# Substitutions in a minibinder against a DUF1937 domain-containing protein

The target is a DUF1937 domain-containing protein from Maridesulfovibrio.

Target sequence: MNFIPSKPLSDLAKAPLKIYLACPYTHPDPEVRTSRYEAVNIAAAKIIVAGHIVYSPISHSHGITNTGLPMDWTFWKRIDQEFIRWADQVWILKLEGWEQSHGIGAELELAANELKVVRFVSPEHCNVSSF

Starting binder sequence: QKKLLKEFIDAIEEFFEEFFEMMKSAKSKKDISEDDKDKLYMYYLMFKAYNKKFLKRIKKLLKGGGSKKAVKKVMKKYKRQLKYFLADFKEDLQ

Predicted starting complex, target first:
Amino acid sequence: MNFIPSKPLSDLAKAPLKIYLACPYTHPDPEVRTSRYEAVNIAAAKIIVAGHIVYSPISHSHGITNTGLPMDWTFWKRIDQEFIRWADQVWILKLEGWEQSHGIGAELELAANELKVVRFVSPEHCNVSSF
Amino acid sequence: QKKLLKEFIDAIEEFFEEFFEMMKSAKSKKDISEDDKDKLYMYYLMFKAYNKKFLKRIKKLLKGGGSKKAVKKVMKKYKRQLKYFLADFKEDLQ
Repeated sequence: MNFIPSKPLSDLAKAPLKIYLACPYTHPDPEVRTSRYEAVNIAAAKIIVAGHIVYSPISHSHGITNTGLPMDWTFWKRIDQEFIRWADQVWILKLEGWEQSHGIGAELELAANELKVVRFVSPEHCNVSSF
Repeated sequence: QKKLLKEFIDAIEEFFEEFFEMMKSAKSKKDISEDDKDKLYMYYLMFKAYNKKFLKRIKKLLKGGGSKKAVKKVMKKYKRQLKYFLADFKEDLQ
């Protein structure tokens, strides 16, 4: 019972959805990037438990970038665009700093190109107790 | 064809009025933060992008002889997206 959202996400889960879960990531401080990675994993886990299918680009790419790949949107755009096409909805996780994220801005434009439903979700609305 | 485009534009205008009333309410705060300004701008970017893309899709369907059913389906999707947009925006203004 860590939160009661104004509109429970479970009302949207009666028919399983394919969700693209975006969050802010890029930051000069690697501890901030790791914190964002951990937070989005918790949100994705809650979404999975709710019965949805989720793709979280940061959950996917964080470990891969440790091999030395770029972290920027231009490099990952092709991959992320395919998963946005796959998704029923694009969810923006409102972690601190999301309002200034260039990556989220780019993902919003792609979602609009694909005419996808977009939701702006707080960590509390994903049943994420650690926020 | 012209009637369906007018119906879509009317829906945009109705939603635009509601969105701007919410923006006016947000701007009436005495100490609006830079984070709040960036938040309003992010919602504005989404609103602008979606209206542009949906309008383009409707015009393409009408130009290509798309059925009234196909146009109404896209209009229904647009209205649903904007209802979600307003709900999320209202929650952020609290």

Every structure and every verdict on binding below comes from computation, not from experimental measurement.

1. Mutant: Lys39Tyr/Tyr84Asn; predicted classification: strongly affinity-reducing. In the starting design, Lys39 on the binder's second helix lies against target Trp98, and Tyr84 on the third helix rests on target Val117 and Arg119. The mutant cannot be placed on the target with confidence. Asparagine offers much less surface than tyrosine, and a rigid ring at 39 may fit less easily than a flexible lysine, but either substitution could be responsible. The starting design remains the running best.

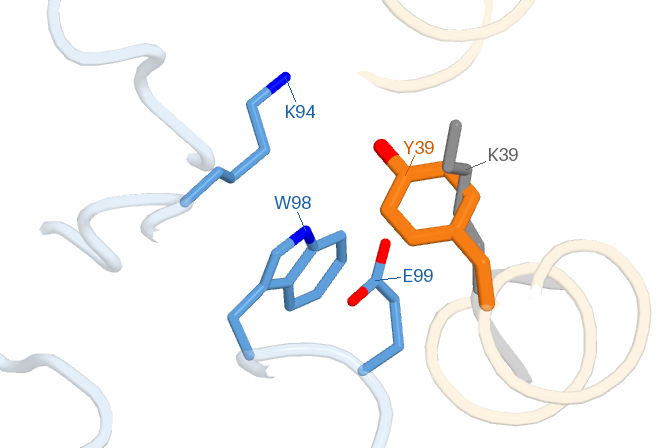
Lys39Tyr near target Lys94, Trp98 and Glu99, with the mutant laid onto the earlier pose, the old side chain in gray, the new one in orange and target residues in blue. Throughout, dashed lines are the polar contacts of just the one model drawn; some don't hold up in repeat predictions, and the text doesn't count them.

2. The Tyr50Val/Gln81Phe change is predicted to hurt binding. Binder Tyr50, on the second helix, hydrogen-bonds to the backbone of target Ala111 and Lys116 and packs against those residues, Ala112 and Val118. Valine, short and without a hydroxyl, only grazes Ala112. On the third helix, Gln81 touches target Val117 and bonds to the Val118 backbone; phenylalanine gives up that bond but lies along Lys116, Val117 and Val118. The lost reach at 50 is a plausible cause, although the pair does not separate the effects. Neither substitution is kept.

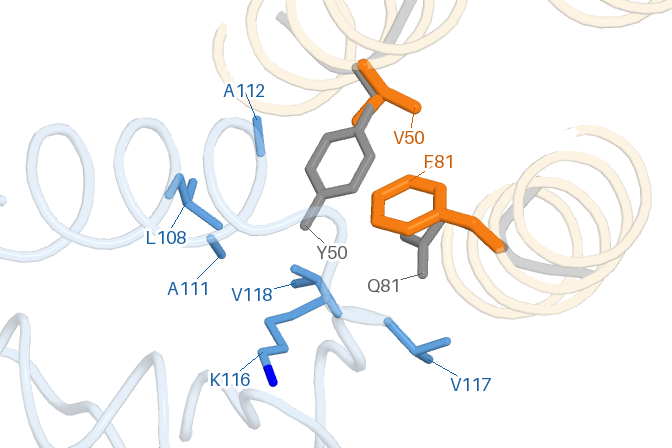
Tyr50Val/Gln81Phe with target Leu108, Ala111, Ala112, Lys116, Val117 and Val118.

3. Tyr43Asp/Asp88Thr vs. the running best: predicted to be much weaker. Binder Tyr43, on the second helix, contacts the rings of target Trp98 and Phe120. Binder Asp88, on the third, packs against target Arg119 and Phe120, forming a salt bridge with the arginine and a hydrogen bond to the phenylalanine's backbone. No reliable complex emerges for the mutant. It brings a charge to an aromatic patch and removes the charge that pairs with Arg119, and either could be costly. Both substitutions are dropped.

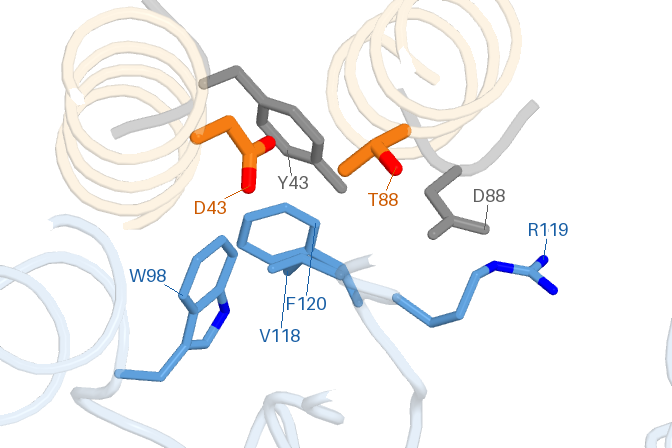
Tyr43Asp/Asp88Thr, laid onto the earlier pose, with target Trp98, Val118, Arg119 and Phe120.

4. Mutant: Phe54Arg/Tyr84Trp; predicted classification: strongly affinity-reducing. Binder Phe54, on the second helix, makes a nonpolar contact with Leu115 in a target loop, while Tyr84 covers target Val117 and Arg119. The mutant's position on the target is uncertain, so its contacts cannot be read. Arginine is a less natural partner for leucine, and tryptophan may be too broad for the place tyrosine occupies. The running best is unchanged.

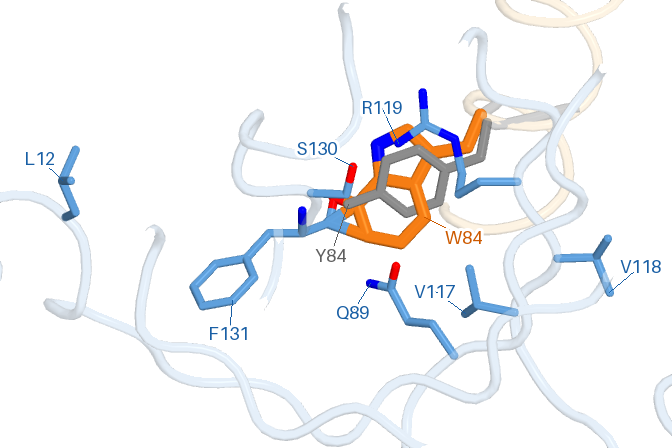
Tyr84Trp among target residues including Gln89, Val117, Arg119 and Phe131.

5. The Met42Trp/Phe54Leu change is predicted to hurt binding severely. Binder Met42 reaches from the second helix to target Trp98, Glu99, Ile104 and Leu108, a largely nonpolar site that a flexible side chain can follow closely. Leucine at 54 keeps the nonpolar character of the residue facing target Leu115, but is smaller. The mutant yields no dependable binding arrangement. Crowding by tryptophan is one possible cause, and thinner cover over Leu115 is another. The pair is discarded.

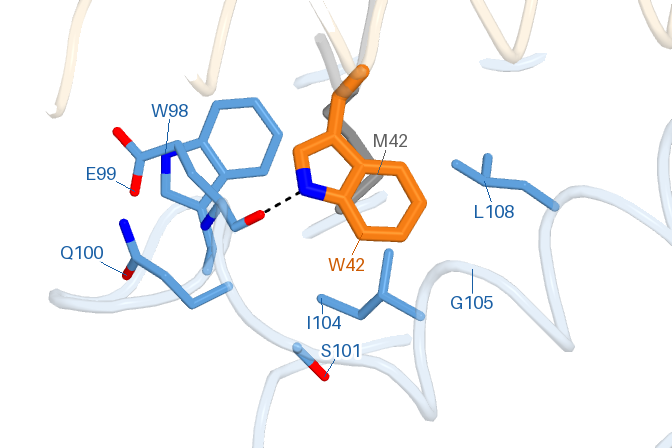
Met42Trp with the surrounding target residues, including Trp98, Glu99, Ile104 and Leu108.

6. Tyr43Ala/Tyr50Lys vs. the running best: predicted to be far weaker. The binder loses the ring that meets target Trp98 and Phe120, along with the ring and hydroxyl that engage target Ala111 and Lys116. Alanine is too short to replace the first. Lysine can donate hydrogen bonds, but brings a charge and lacks the flat face of the second. With no trustworthy model of the complex, the cost cannot be divided between them, and both tyrosines stay.

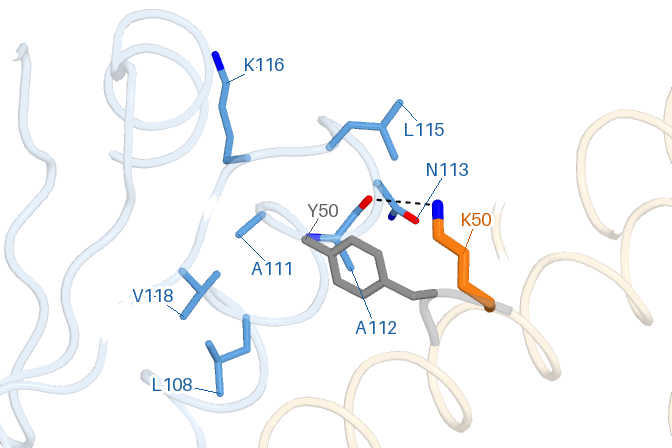
Tyr50Lys near target Leu108, Ala111, Ala112, Leu115, Lys116 and Val118.

7. Mutant: Met42Phe; predicted classification: strongly affinity-reducing. Like methionine, phenylalanine touches target Trp98 and Leu108, but it gives up Glu99 and Ile104 and reaches Phe120 instead. Nearby, binder Asp35 loses its hydrogen bond to target Gln100, and binder Asp38 no longer packs against Glu99 or Gln100. Since this is a single substitution, it suggests that being hydrophobic is not enough at 42: a rigid ring seems to fit differently and unsettle its neighbors. Met42 is retained.

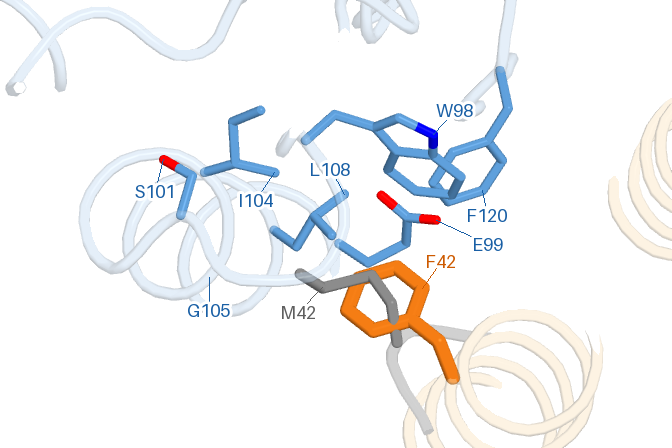
Met42Phe with target Trp98, Glu99, Ile104, Leu108 and Phe120.

8. The Met42Trp change is predicted to hurt binding greatly. The methionine's contacts with target Trp98, Glu99, Ile104 and Leu108 give way to a complex that cannot be modelled with confidence. Tryptophan alone is thus enough to produce the kind of loss seen in mutant 5, which leaves the effect of Phe54Leu unknown. Together with mutant 7, this points to a site that suits a slender, flexible chain better than an aromatic ring. The starting design is still the running best.

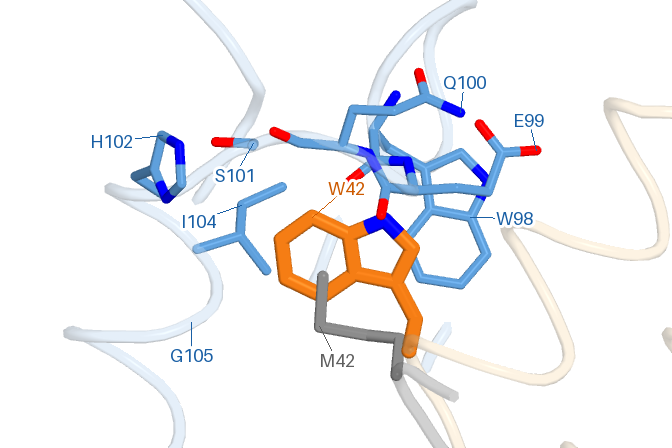
Met42Trp, laid onto the earlier pose, near target Trp98, Glu99, Gln100 and Ile104.

9. Gln81Trp vs. the running best: predicted to be stronger. The glutamine's packing on target Val117 and its bond to the Val118 backbone are replaced by only light contact with Lys116, Val117 and Val118. The gains appear elsewhere. Binder Tyr50 now touches target Leu115, and binder Tyr84 packs against the target's C-terminal Phe131 and bonds to its backbone. Meanwhile, binder Met42 loses target Glu99 and binder Met46 loses Leu108. The tryptophan may act by slightly reseating the binder, and the glutamine's hydrogen bond appears dispensable. Gln81Trp is carried forward in the new running best.

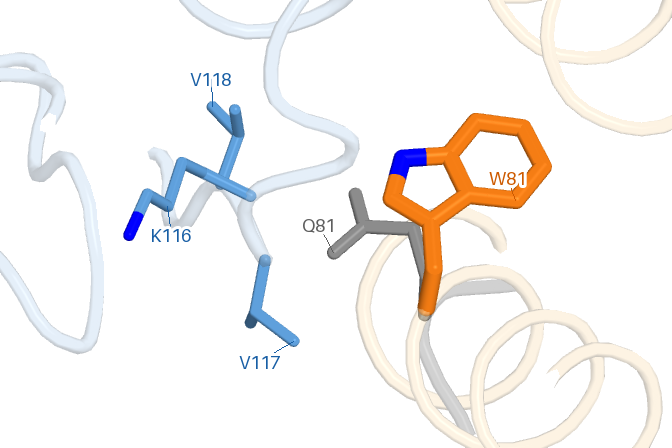
Gln81Trp beside target Lys116, Val117 and Val118.

10. Mutant: Lys39Gln/Phe54Ile; predicted classification: strongly affinity-reducing. Both new side chains keep their predecessors' partners, Gln39 against target Trp98 and Ile54 against target Leu115. Binder Met42 regains Glu99, while binder Tyr84 loses its packing and hydrogen bond with Phe131. These shifts do not clearly explain so large a drop. The positive charge at 39 or the broad ring at 54 may matter in ways that the contacts do not reveal. The Gln81Trp design remains the running best.

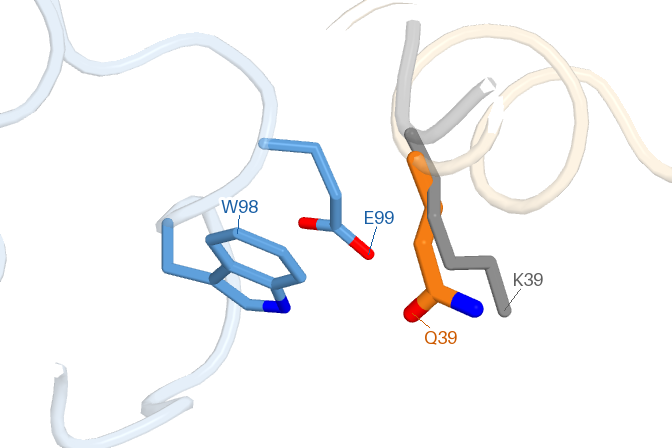
Lys39Gln beside target Trp98 and Glu99.

11. The Glu7Lys/Phe16Lys change is predicted to help binding. Both positions lie on the binder's first helix, and neither makes steady contact with the target before or after. Binder Tyr84 loses its contacts with target Phe131, so these are evidently not required for a favorable prediction. The contacts do not account for the improvement. The added positive charge might complement acidic target residues at long range, or the lysines might alter how the binder's helices sit together. Neither can be credited alone, and both join Gln81Trp in the new running best.

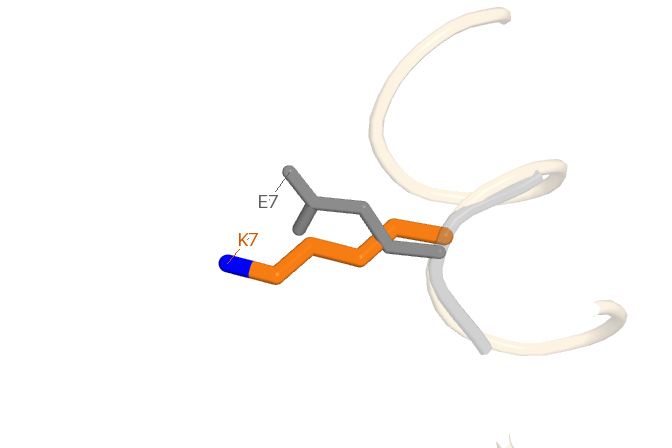
Glu7Lys, with no target residue close enough to be drawn.

12. Asp38Tyr/Phe54Tyr vs. the running best: predicted to be weaker. Binder Asp38, on the second helix, packs against target Glu99 and Gln100 and hydrogen-bonds to the latter. Tyrosine keeps the packing without the bond. Tyr54 still meets target Leu115, a side chain that offers its new hydroxyl no partner, and binder Arg80 loses contact with target Val117. The missing bond to Gln100 may contribute, though the pair leaves this unresolved. Neither substitution is adopted.

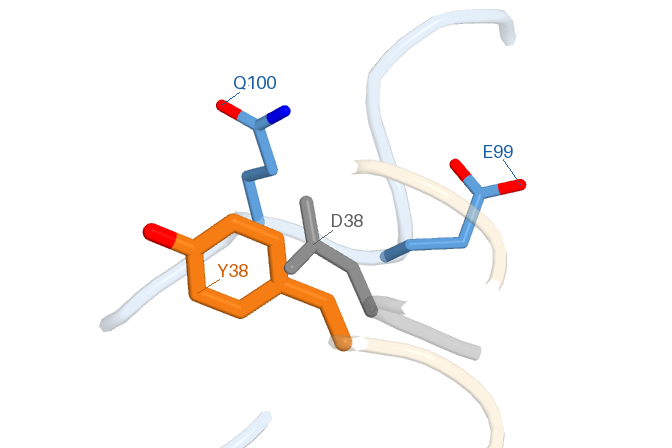
Asp38Tyr beside target Glu99 and Gln100.

13. Mutant: Tyr43Leu/Tyr50Phe; predicted classification: strongly affinity-reducing. In the running best, binder Tyr43 rests on target Phe120. Binder Tyr50 packs against target Ala111, Ala112, Leu115 and Lys116 and bonds to the backbone of Ala111, Ala112 and Lys116, where a helix gives way to a loop. The mutant has no reliably modelled position on the target. Phenylalanine lacks the hydroxyl for those bonds and leucine lacks a flat ring to set against Phe120, so both are plausible liabilities. Both are left behind.

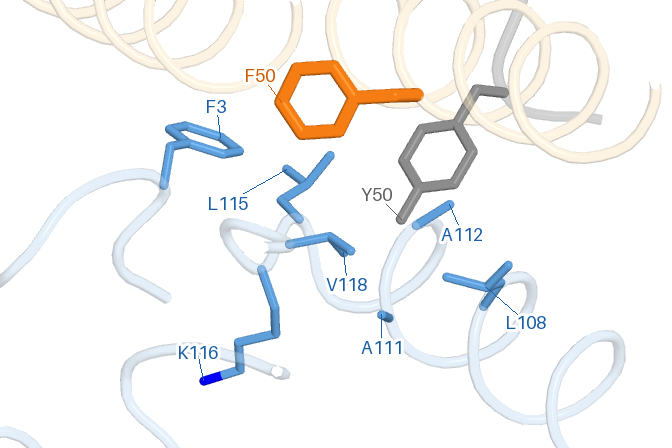
Tyr50Phe with target residues including Ala111, Ala112, Leu115 and Lys116.

14. The Asp88Glu change is predicted to hurt binding sharply. Glutamate keeps the negative charge and adds just one methylene group, yet the complex can no longer be modelled with confidence. The binder's aspartate pairs with target Arg119 while also bonding to the backbone of Phe120. A longer side chain probably cannot satisfy both from the same place on the helix. With the threonine of mutant 3 in mind, this suggests that the site needs a carboxylate at a particular reach. Asp88 stays.

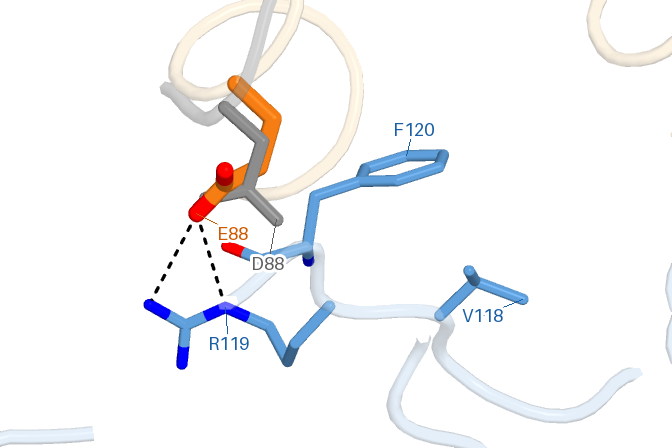
Asp88Glu beside target Val118, Arg119 and Phe120.

15. Tyr43Leu vs. the running best: predicted to be much weaker. Leucine still touches target Phe120, but binder Asp38 loses its packing on Glu99 and Gln100, and binder Asp35 no longer sits close to the like charge of Glu99. Any relief of that repulsion is apparently outweighed. The tyrosine may help seat this end of the helix, a reading consistent with the aspartate and alanine mutants. Because Tyr43Leu is so costly alone, mutant 13 cannot establish the value of the Tyr50 hydroxyl. The running best keeps Tyr43.

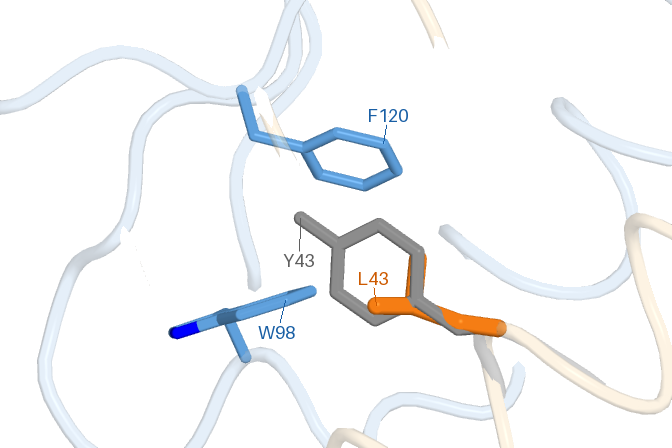
Tyr43Leu beside target Trp98 and Phe120.

16. Mutant: Met42Phe, now on the background of Glu7Lys/Phe16Lys/Gln81Trp; predicted classification: affinity-reducing. This time phenylalanine keeps target Ile104 as well as Trp98 and Leu108, but again trades Glu99 for Phe120. Binder Tyr50 also loses its packing on target Ala111. The drop is milder than in mutant 7, yet its direction is the same, which supports the inference that methionine's shape fits this site better. The substitution is not kept.

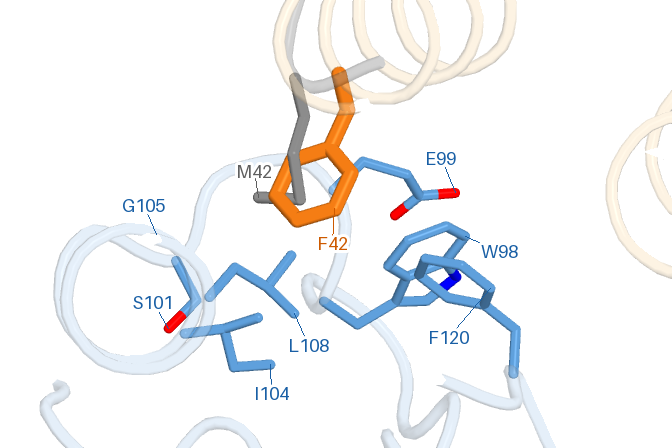
Met42Phe with target Trp98, Glu99, Ile104, Leu108 and Phe120.

17. The Asp35Gln/Tyr84Ser change is predicted to hurt binding. Glutamine removes the binder's negative charge beside target Glu99, but it also loses the hydrogen bond to Gln100 and only brushes either residue. Serine makes faint contact with target Val117, Val118 and Arg119, where tyrosine packed against Val117 and Arg119. Binder Lys39 gains contact with Glu99. The lost bond and lost packing seem to outweigh any electrostatic benefit, though their shares are unknown. The running best stands.

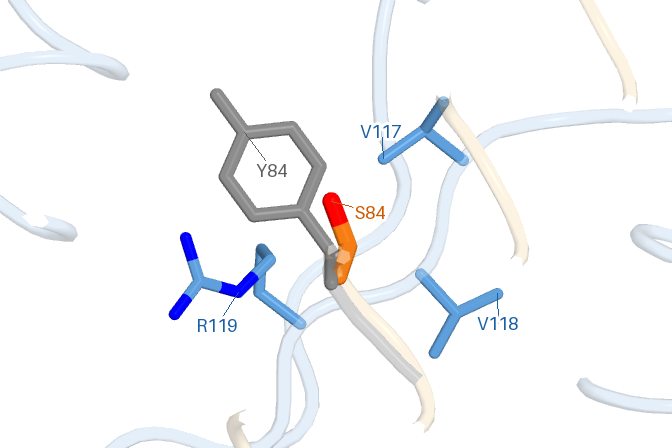
Tyr84Ser with target Val117, Val118 and Arg119, the earlier binder laid onto the new pose.

18. Phe54His/Arg57Lys vs. the running best: predicted to be far weaker. Binder Phe54 and Arg57, a turn apart on the second helix, both lie against target Leu115. Histidine keeps that contact with a smaller, more polar ring, while lysine scarcely reaches the leucine. Poorer cover of this nonpolar side chain is a reasonable inference, although the modest change in contacts does not fully explain the size of the loss. Neither substitution is carried forward.

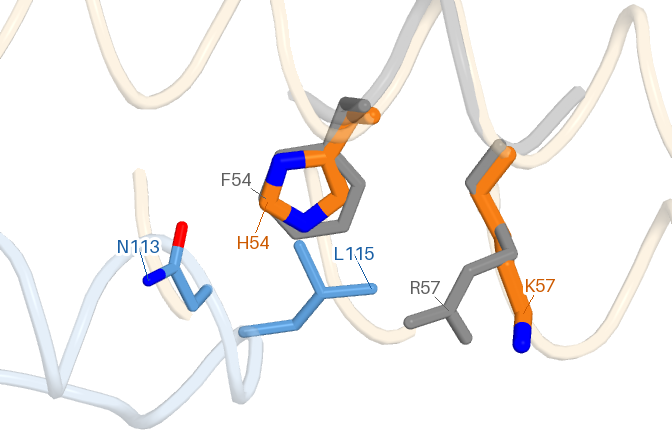
Phe54His/Arg57Lys beside target Asn113 and Leu115.

The best design overall is mutant 11, which carries Glu7Lys/Phe16Lys/Gln81Trp. It is predicted to bind far better than the starting design, and its interface is modelled with confidence.

Final binder sequence: QKKLLKKFIDAIEEFKEEFFEMMKSAKSKKDISEDDKDKLYMYYLMFKAYNKKFLKRIKKLLKGGGSKKAVKKVMKKYKRWLKYFLADFKEDLQ

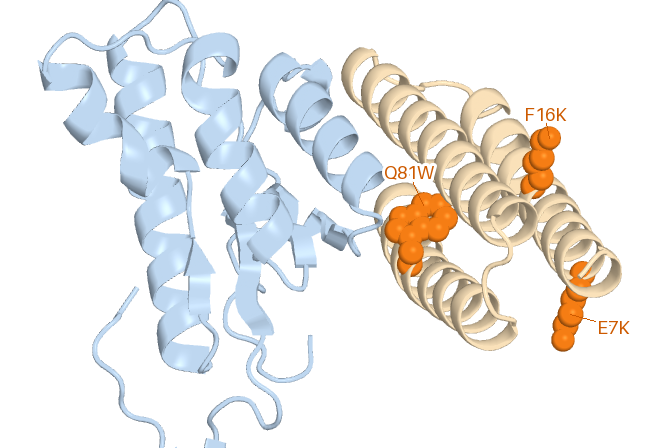
The whole final complex, with the target in pale blue, the binder in pale orange and the side chains that differ from the start as orange spheres.

Against this target, the predictions favor an interface carried by the binder's second and third helices. The clearest preferences come from single substitutions: a flexible methionine at 42 against target Trp98, Ile104 and Leu108; tyrosine at 43 against target Phe120; and a short acidic side chain at 88, joining target Arg119 and the Phe120 backbone. Aromatic rings at 42, leucine at 43 and glutamate at 88 are best avoided.

Other preferences rest on paired substitutions and are less certain. The predictions favor Tyr50 for packing and backbone hydrogen bonds around target Ala111 to Lys116, Phe54 and Arg57 over target Leu115, and Tyr84 over target Val117 and Arg119. They also favor Lys39 against target Trp98, with Asp35 and Asp38 bonding to target Gln100. Binder Met46, Lys53, Arg80 and Asp92 make modelled contacts as well, but are untested.

The predicted gains come from tryptophan at 81, which contacts the target only lightly, and from lysines at 7 and 16 taken together, away from the interface. The predictions therefore favor preserving the shape and reach of the central side chains, avoiding even conservative-looking swaps there, and seeking improvement at the margins.